# Shaping a nanobody against a DUF1292 protein

Our target is a DUF1292 domain-containing protein from Eubacteriales, possibly a single domain of it.

Target sequence: MLSKLAKNQYVKLVKEDENKGKEVEYGVVLHEHDNKYDIMSIGFENKNGVFLGYPTEVNNLVQTYTTEDAMFYEVKEDEVRRKMNIWLEKNCGK

Starting nanobody: EVQLVESGGGLVQPGGSLRLSCAASGFEIENHWMSWVRQAPGKGLEWVATIINVPGLRYYVDSVKGRFTISRDNAKKSLYLQMNSLRAEDTAVYYCARYRYTRDKGGFELKFSHRGQGTLVTVSS

A model of the two together, with the target as the first chain:
């Protein structure tokens, strides 16, 4: 679990939601300022742990976090790219 | 009114290159995930590449990695696909596309919001 994030770092975010339970998202850190991080979400896991992409307008994907708002884990860029490529290949063009 | 118009297709020999262009109007191209998709004769649509507006994040289907480059020029409202080392299997109609994400939490659904009429690329000896 990470206590500090860096610009351009890929992260796995684990959040607890009272109504939805455990939420897992994947994002990239765009900016760090005043101990806050602007993170663009690029995908998430559904209830079965399957990765889904999140292609909406960019302004709807960027949220500001502190390290208290979620559990943050390092994830390799290649791992996220592989998940995204699999999802894009299956779903884009349908 | 959203419009996408592809151009730059043609006949090229294997190993050759083409640059496809997509002119966008009616929206801010930098605020959307933009993709190229293609349809080979007798086949369904295949995703080729996607660019998103976070410092040039770009994704490619494995069969085109290292050969194709997606890019955009926000000032010209244009999306591009540079295609190098073309192969016969790249023969297809190429479309640029903008997607609509349906946010029903019980069901995620990706749909074309808009795509152009396509540009034909033929790779043949």
């Amino acid at each position: 679990m990470l206590s500090k994030l860096a610009k351009n770092q890929y992260v796995k975010l684990v959040k607890e939601d009272e109504n939805k339970g455990k939420e897992v998202e994947y994002g990239v850190v765009l900016h760090e300022h005043d101990n806050k991080y602007d993170i663009m979400s690029i995908g998430f896991e559904n209830k079965n742990g399957v990765f889904l992409g999140y292609p909406t307008e960019v302004n709807n994907l960027v949220q500001t976090y502190t390290t208290e708002d979620a559990m943050f884990y390092e994830v390799k860029e290649d791992e996220v790219r592989r998940k995204m490529n699999i999802w894009l290949e299956k779903n884009c063009g349908k | 009114e959203v419009q996408l118009v592809e151009s730059g297709g043609g006949l090229v020999q294997p190993g050759g290159s083409l640059r496809l262009s997509c002119a966008a109007s009616g929206f801010e191209i930098e605020n959307h995930w933009m993709s190229w998709v293609r349809q080979a004769p007798g086949k369904g649509l295949e995703w080729v590449a996607t660019i998103i507006n976070v410092p040039g994040l770009r994704y490619y289907v494995d069969s085109v990695k290292g050969r194709f480059t997606i890019s955009r020029d926000n000032a010209k409202k244009s999306l591009y696909l540079q295609m190098n080392s073309l192969r016969a299997e790249d023969t297809a109609v190429y479309y640029c596309a903008r997607y609509r994400y349906t946010r029903d939490k019980g069901g995620f659904e990706l749909k074309f919001s808009h795509r152009g009429q396509g540009t034909l690329v033929t790779v043949s000896s």

The site includes strand residues Leu30 and Met40, a stretch from Tyr54 to Val58, and a helix carrying Arg81, Met84, Trp87 and Leu88, which leads into a tail at Cys92 and Gly93. The binder meets it with its framework and its three variable loops, the CDRs.

Every structure and effect here comes from a prediction model and its interface score, with no experiment to confirm it. Numbering is sequential along each chain, and residues are the binder's unless assigned to the target.

## CDR2, CDR3 and the target's tail

We begin with p.Asn53Pro and p.Leu110Gly. In CDR2, Asn53 touches target Val58; in CDR3, Leu110 lies against target Trp87, Asn91 and Cys92. The pair is predicted to improve binding and gives us our working design, the base for further mutations. Pro53 adds target Leu61, while Gly110 makes little contact. Proline may suit that nonpolar patch, though either mutation could be responsible.

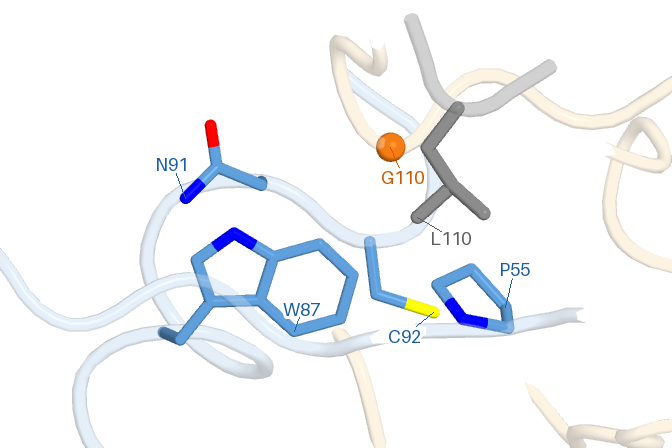
Here is p.Leu110Gly, old side chain gray and new orange, with target Trp87, Asn91 and Cys92 in blue. The close-ups each come from a single predicted structure, whose polar contacts are dashed; some don't hold up in repeat predictions, and the text doesn't count them.

Next come p.Thr50Met and p.Phe112Ser. Thr50 meets target Leu88, and Phe112 covers target Cys92 and Gly93. Predicted affinity is lower. Met50 adds target Cys92, but Ser112 only grazes target Lys94, so losing the ring may outweigh the gain.

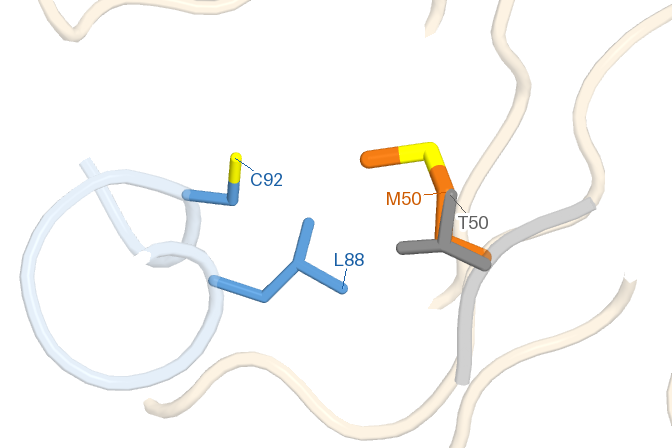
We see p.Thr50Met beside target Leu88 and Cys92.

Now take p.Tyr59Val and p.Tyr101Phe. Tyr59 rests on target Arg81, Met84 and Leu88; Tyr101 touches target Thr56 and Glu57 and hydrogen-bonds to target Asn60. This design is inferior by the score. The binder shifts, Val59 loses target Leu88, and Phe101 moves to target Tyr54, Pro55 and Trp87. Shorter reach or the missing hydroxyl could be the cause.

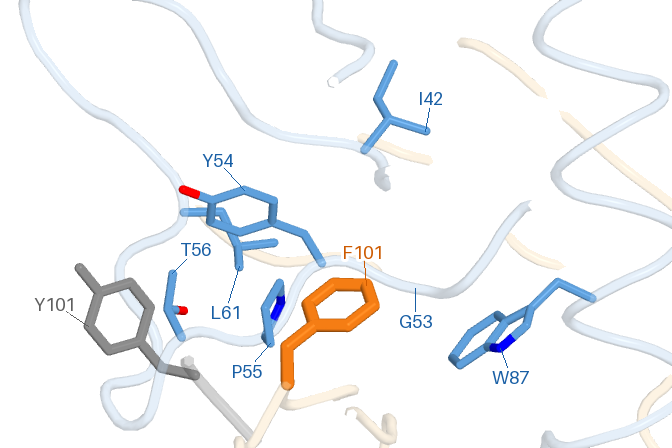
The old binder overlays the new pose for p.Tyr101Phe, near target Tyr54, Pro55 and Trp87.

## CDR1 and CDR2 across the nonpolar face

Consider p.Trp33Pro with p.Tyr59Arg. Trp33, in CDR1, spans target Tyr54, Pro55 and Met84, while Tyr59 lines the helix. The pair is predicted to be very harmful, and no reliable pose emerges. Removing both aromatics plausibly strips away central packing.

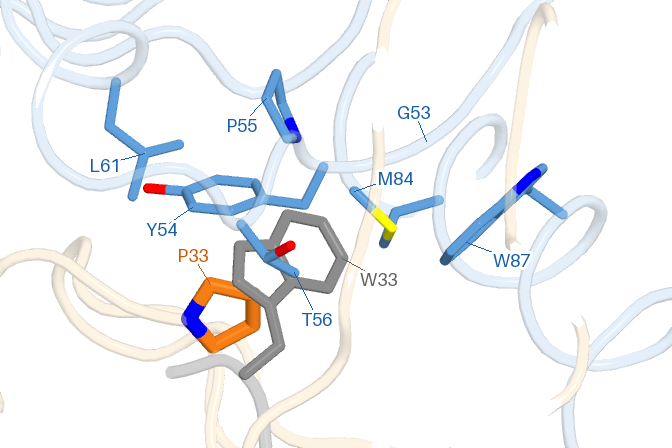
This is p.Trp33Pro among target Tyr54, Pro55 and Met84.

With p.Thr50Tyr and p.Val54Trp, we enlarge residues touching target Leu88 and Leu30, respectively. Predicted affinity is far lower. The binder cannot be placed with confidence, so crowding is only a guess.

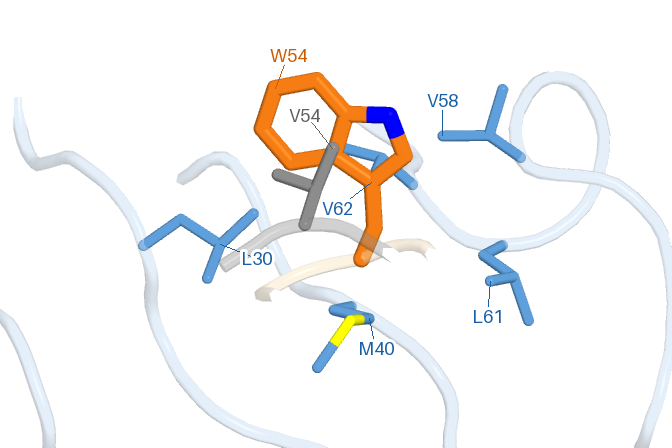
Laid onto the earlier pose, p.Val54Trp appears near target Leu30, Met40 and Val58.

## CDR3 and its neighbors around target Pro55

What about p.Thr102Ile and p.Lys105His? Thr102 makes a backbone hydrogen bond to target Thr56. Lys105 forms a salt bridge with target Glu25, touches target Phe44 and Tyr54, and sits near the like-charged target Lys15. The pair is predicted to be harmless but no help, and we leave it behind. Neither new residue holds a steady contact, suggesting the old interactions are dispensable.

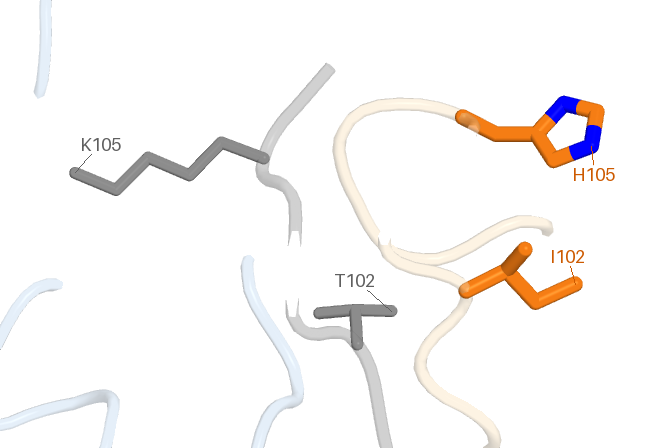
We see p.Lys105His and p.Thr102Ile, with the old binder overlaid on the new pose.

We turn to p.Tyr99Ser and p.Gly110Ile. Tyr99 contacts target Pro55 and Cys92; Gly110 skims target Asn91 and Gly93. The design is far inferior by the score. Ile110 reaches target Pro55 and Trp87, Phe108 trades target Trp87 for Phe44, and Ser99 hardly engages. Serine may leave a gap, or isoleucine may displace its neighbor.

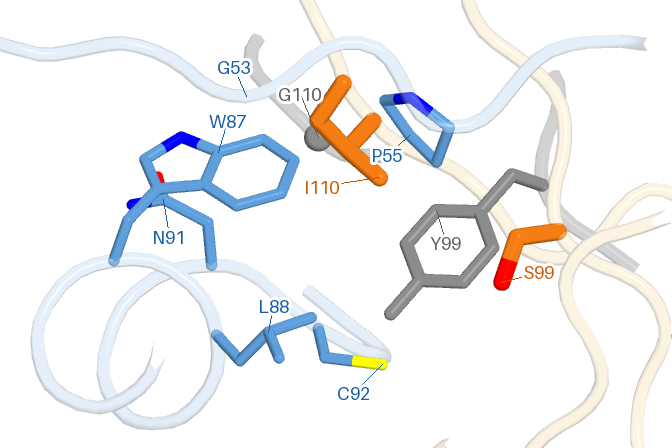
Here are p.Gly110Ile and p.Tyr99Ser with target Pro55, Trp87 and Cys92.

Next, p.Tyr99Arg and p.Phe112Tyr change two rings that meet target Cys92. They are predicted to impair binding severely, leaving no trustworthy pose. Added charge or polarity might be costly on this largely nonpolar surface.

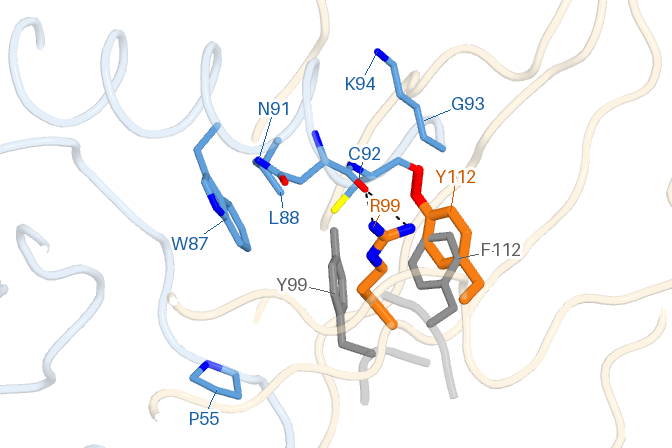
Target Pro55, Cys92 and Gly93 accompany p.Tyr99Arg and p.Phe112Tyr.

## CDR2 against the helix and strands

Now p.Thr50Met returns, with p.Arg100His. Thr50 sits against target Leu88, and Arg100 brushes target Pro55. Predicted affinity is much lower, with no dependable structure to explain why. Every design enlarging position 50 has fared worse, hinting at limited room, though each carries another mutation.

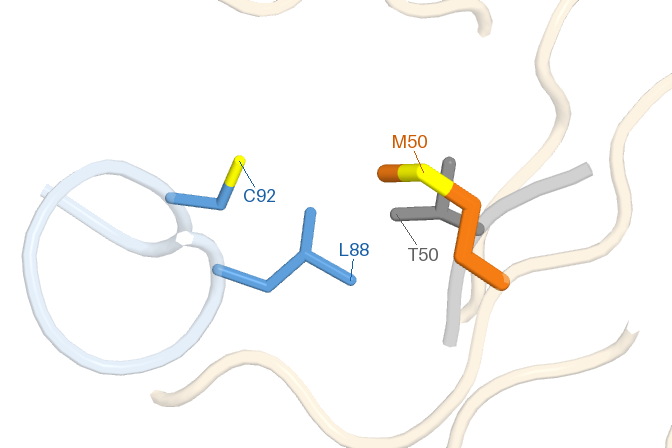
This view shows p.Thr50Met with target Leu88 and Cys92.

In p.Tyr59Gln and p.Tyr99Ile, we replace the tyrosine on the helix and the one on target Pro55 and Cys92. This is predicted to be very harmful. Gln59 keeps the helix contacts and adds hydrogen bonds to target Arg81, but Ile99 loses target Pro55 and Phe112 loses target Gly93. The new bonds apparently cannot repay the lost packing.

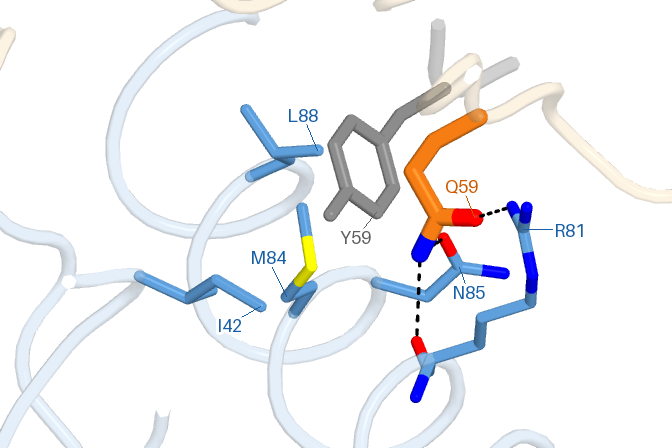
We see p.Tyr59Gln beside target Arg81, Met84 and Leu88.

Then come p.Ile52Trp, at a contact with target Met40, and p.Lys105Asp, at the salt bridge to target Glu25. The design is far inferior by the score. Trp52 adds target Ile42 and Leu61, but Thr50 leaves target Leu88 and Asp105 disengages. Tryptophan may wedge the surfaces apart, or aspartate may be repelled by the glutamate.

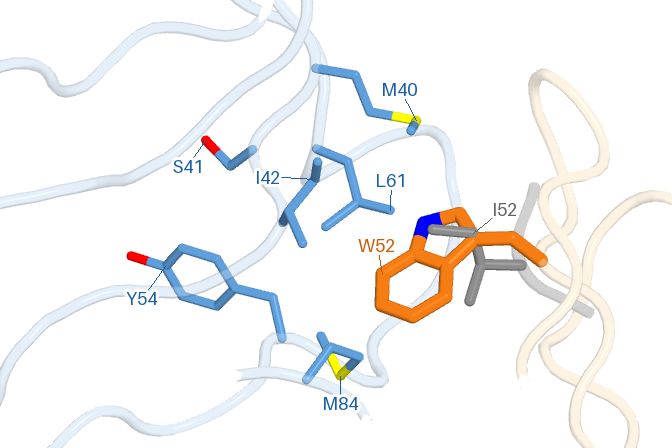
Here p.Ile52Trp appears with target Met40, Ile42 and Leu61.

## CDR1 and CDR3 along the target's central loop

Take p.Asn31Glu and p.Thr102Tyr, where the old residues make backbone hydrogen bonds to target Val58 and Thr56, respectively. Predicted affinity is about the same, so the working design stands. Glu31 still touches target Val58, but both bonds disappear, suggesting neither is essential.

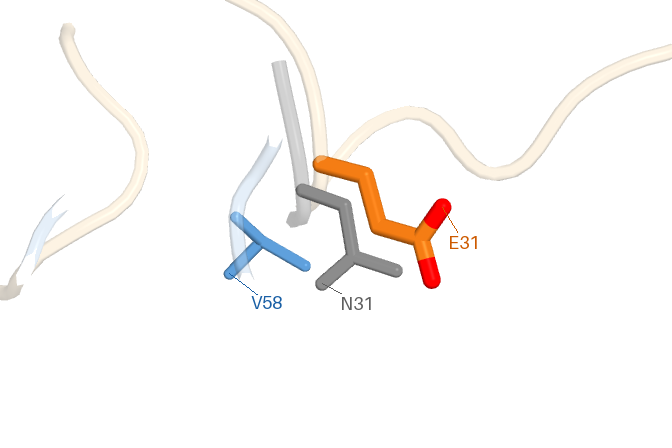
This is p.Asn31Glu beside target Val58.

Next are p.Lys105Pro and p.Phe108Pro. Lys105 pairs with target Glu25, and Phe108 leans on target Pro55 and Trp87. The predicted effect is neutral, and neither is kept. Pro105 retains target Phe44 while Pro108 loses contact. A new backbone hydrogen bond between Gly110 and target Gly93 may compensate.

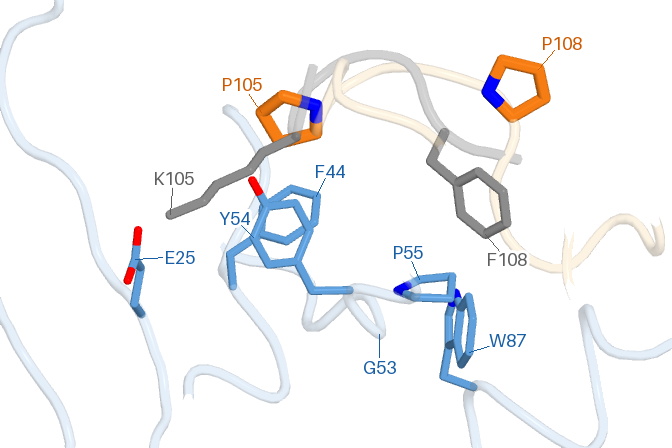
We see p.Lys105Pro and p.Phe108Pro with target Glu25, Phe44, Pro55 and Trp87.

Now consider p.Thr102Asn and p.Gly107Glu. Thr102 bonds to target Thr56, whereas Gly107 has no regular partner. The pair is predicted to be helpful and joins the working design. Neither new residue steadily touches the target, but His32, Trp33 and Tyr101 gain target Glu57, Ile42 and Phe44, respectively, as some other contacts lapse. The benefit may be indirect, through loop shape.

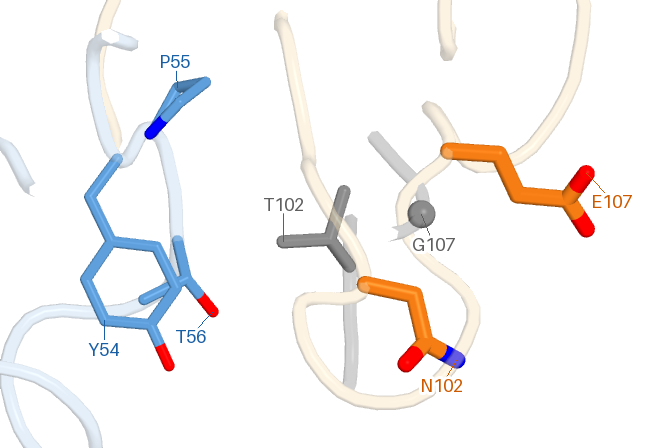
Target Tyr54, Pro55 and Thr56 appear with p.Thr102Asn and p.Gly107Glu.

We move to p.His32Ile and p.Tyr101Leu. His32 touches target Glu57; Tyr101 now lies against target Phe44, Tyr54 and Pro55, bonding to the proline's backbone. The pair is predicted to impair binding greatly. Ile32 only grazes its partner, Leu101 meets target Thr56 instead, and Arg103 loses target Phe44. Looser packing in either CDR could explain it.

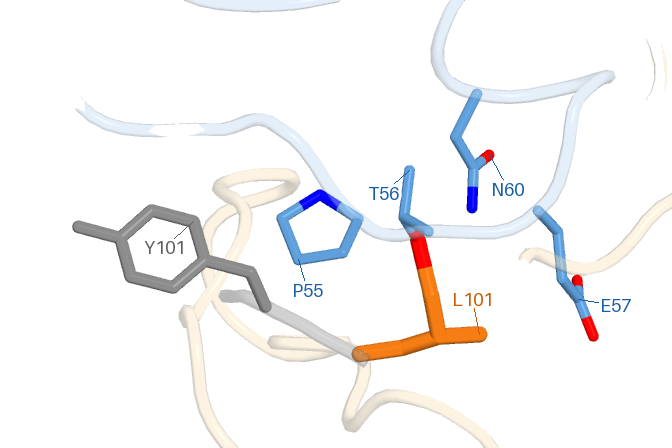
The old binder overlays the new pose for p.Tyr101Leu, near target Pro55, Thr56 and Glu57.

With p.Val54Leu and p.Tyr101Ala, we alter the contact with target Leu30 and remove that same ring. The design is level by the score and is not adopted. Leu54 switches to target Val58, and Ala101 makes no lasting contact. Lys105 replaces Arg103 at target Glu25 and Phe44, so rearrangement may absorb the loss.

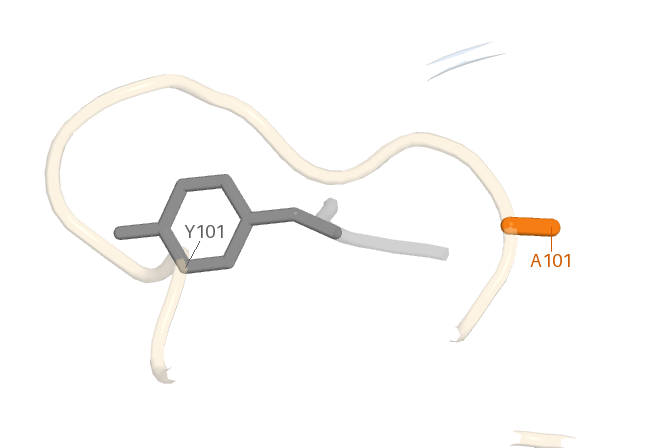
Here is p.Tyr101Ala, with the old binder laid onto the new pose.

Now p.Tyr101Ala is paired with p.Tyr99Leu. Tyr101 sits as before; Tyr99 touches target Pro55, Cys92 and Gly93, hydrogen-bonding to the glycine's backbone. Predicted affinity is higher, and both mutations enter the working design. Leu99 keeps target Pro55, Ala101 meets target Thr56, and Pro53 regains target Leu61. Leucine may fit against the target's proline better than serine or isoleucine, although it is never tested alone.

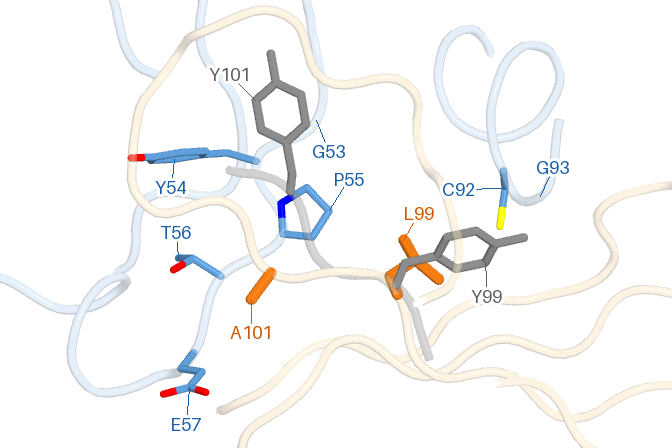
We see p.Tyr101Ala and p.Tyr99Leu with target Pro55, Thr56, Cys92 and Gly93.

Next come p.His32Tyr and p.Asn102Thr. His32 meets target Glu57, and Asn102 now shares a backbone hydrogen bond with target Pro55. They are predicted to be harmless, without gain, and are not kept. Tyr32 preserves its contact while Thr102 has no steady one, suggesting position 102 is tolerant.

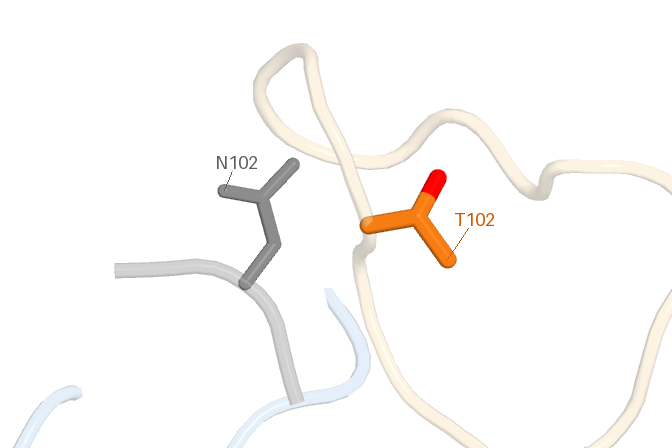
This is p.Asn102Thr, with the old binder overlaid on the new pose.

Consider p.Trp33Met and p.Phe112Leu. Trp33 spans target Ile42, Tyr54, Pro55 and Met84; Phe112 covers target Cys92 and Gly93. Predicted affinity is far lower. Met33 only brushes its surroundings, Leu112 loses target Cys92, and Leu99 leaves target Pro55. Hydrophobicity alone seems a poor substitute for broad rings.

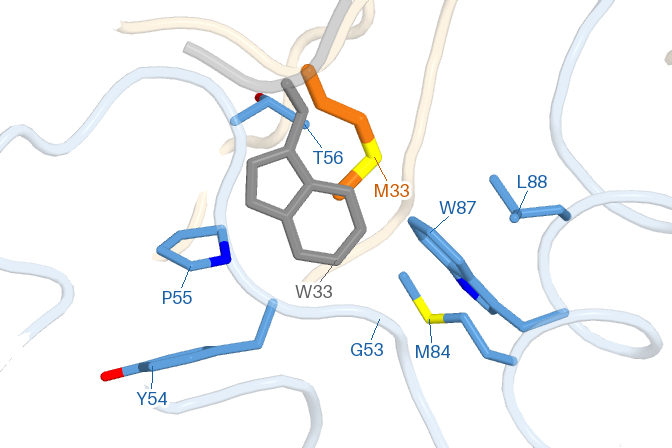
Here p.Trp33Met sits among target Tyr54, Pro55, Met84 and Trp87.

## The whole interface

The best design carries p.Asn53Pro, p.Tyr99Leu, p.Tyr101Ala, p.Thr102Asn, p.Gly107Glu and p.Leu110Gly. It is far superior to the start by the score, and its predicted interface is moderately confident.

Final sequence: EVQLVESGGGLVQPGGSLRLSCAASGFEIENHWMSWVRQAPGKGLEWVATIIPVPGLRYYVDSVKGRFTISRDNAKKSLYLQMNSLRAEDTAVYYCARLRANRDKGEFEGKFSHRGQGTLVTVSS

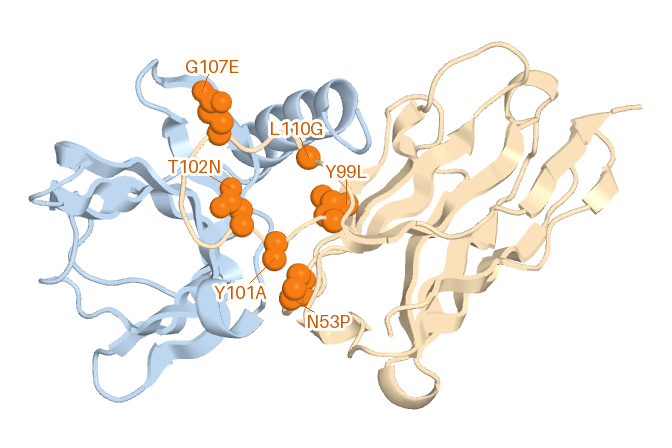
The final complex shows the target in pale blue, the binder in pale orange and the mutated side chains as orange spheres.

So what does this target want? The predictions favor broad aromatic anchors: Trp33 between the target's loop and helix, Tyr59 along the helix, and Phe112 at the tail. Framework Trp47 also lines the helix, though it is never varied. Around these they favor compact side chains at Thr50, Ile52 and Pro53, with nonpolar Leu99 against target Pro55. Positions 101 and 110 can be small, and 31, 102 and 108 appear tolerant.

Because the mutations come in pairs, individual preferences remain inferences. With that caution, the predictions argue against removing the rings at 33, 59 and 112, adding bulk at 50 or 52, putting serine or arginine at 99, or facing target Glu25 with a negative charge at 105.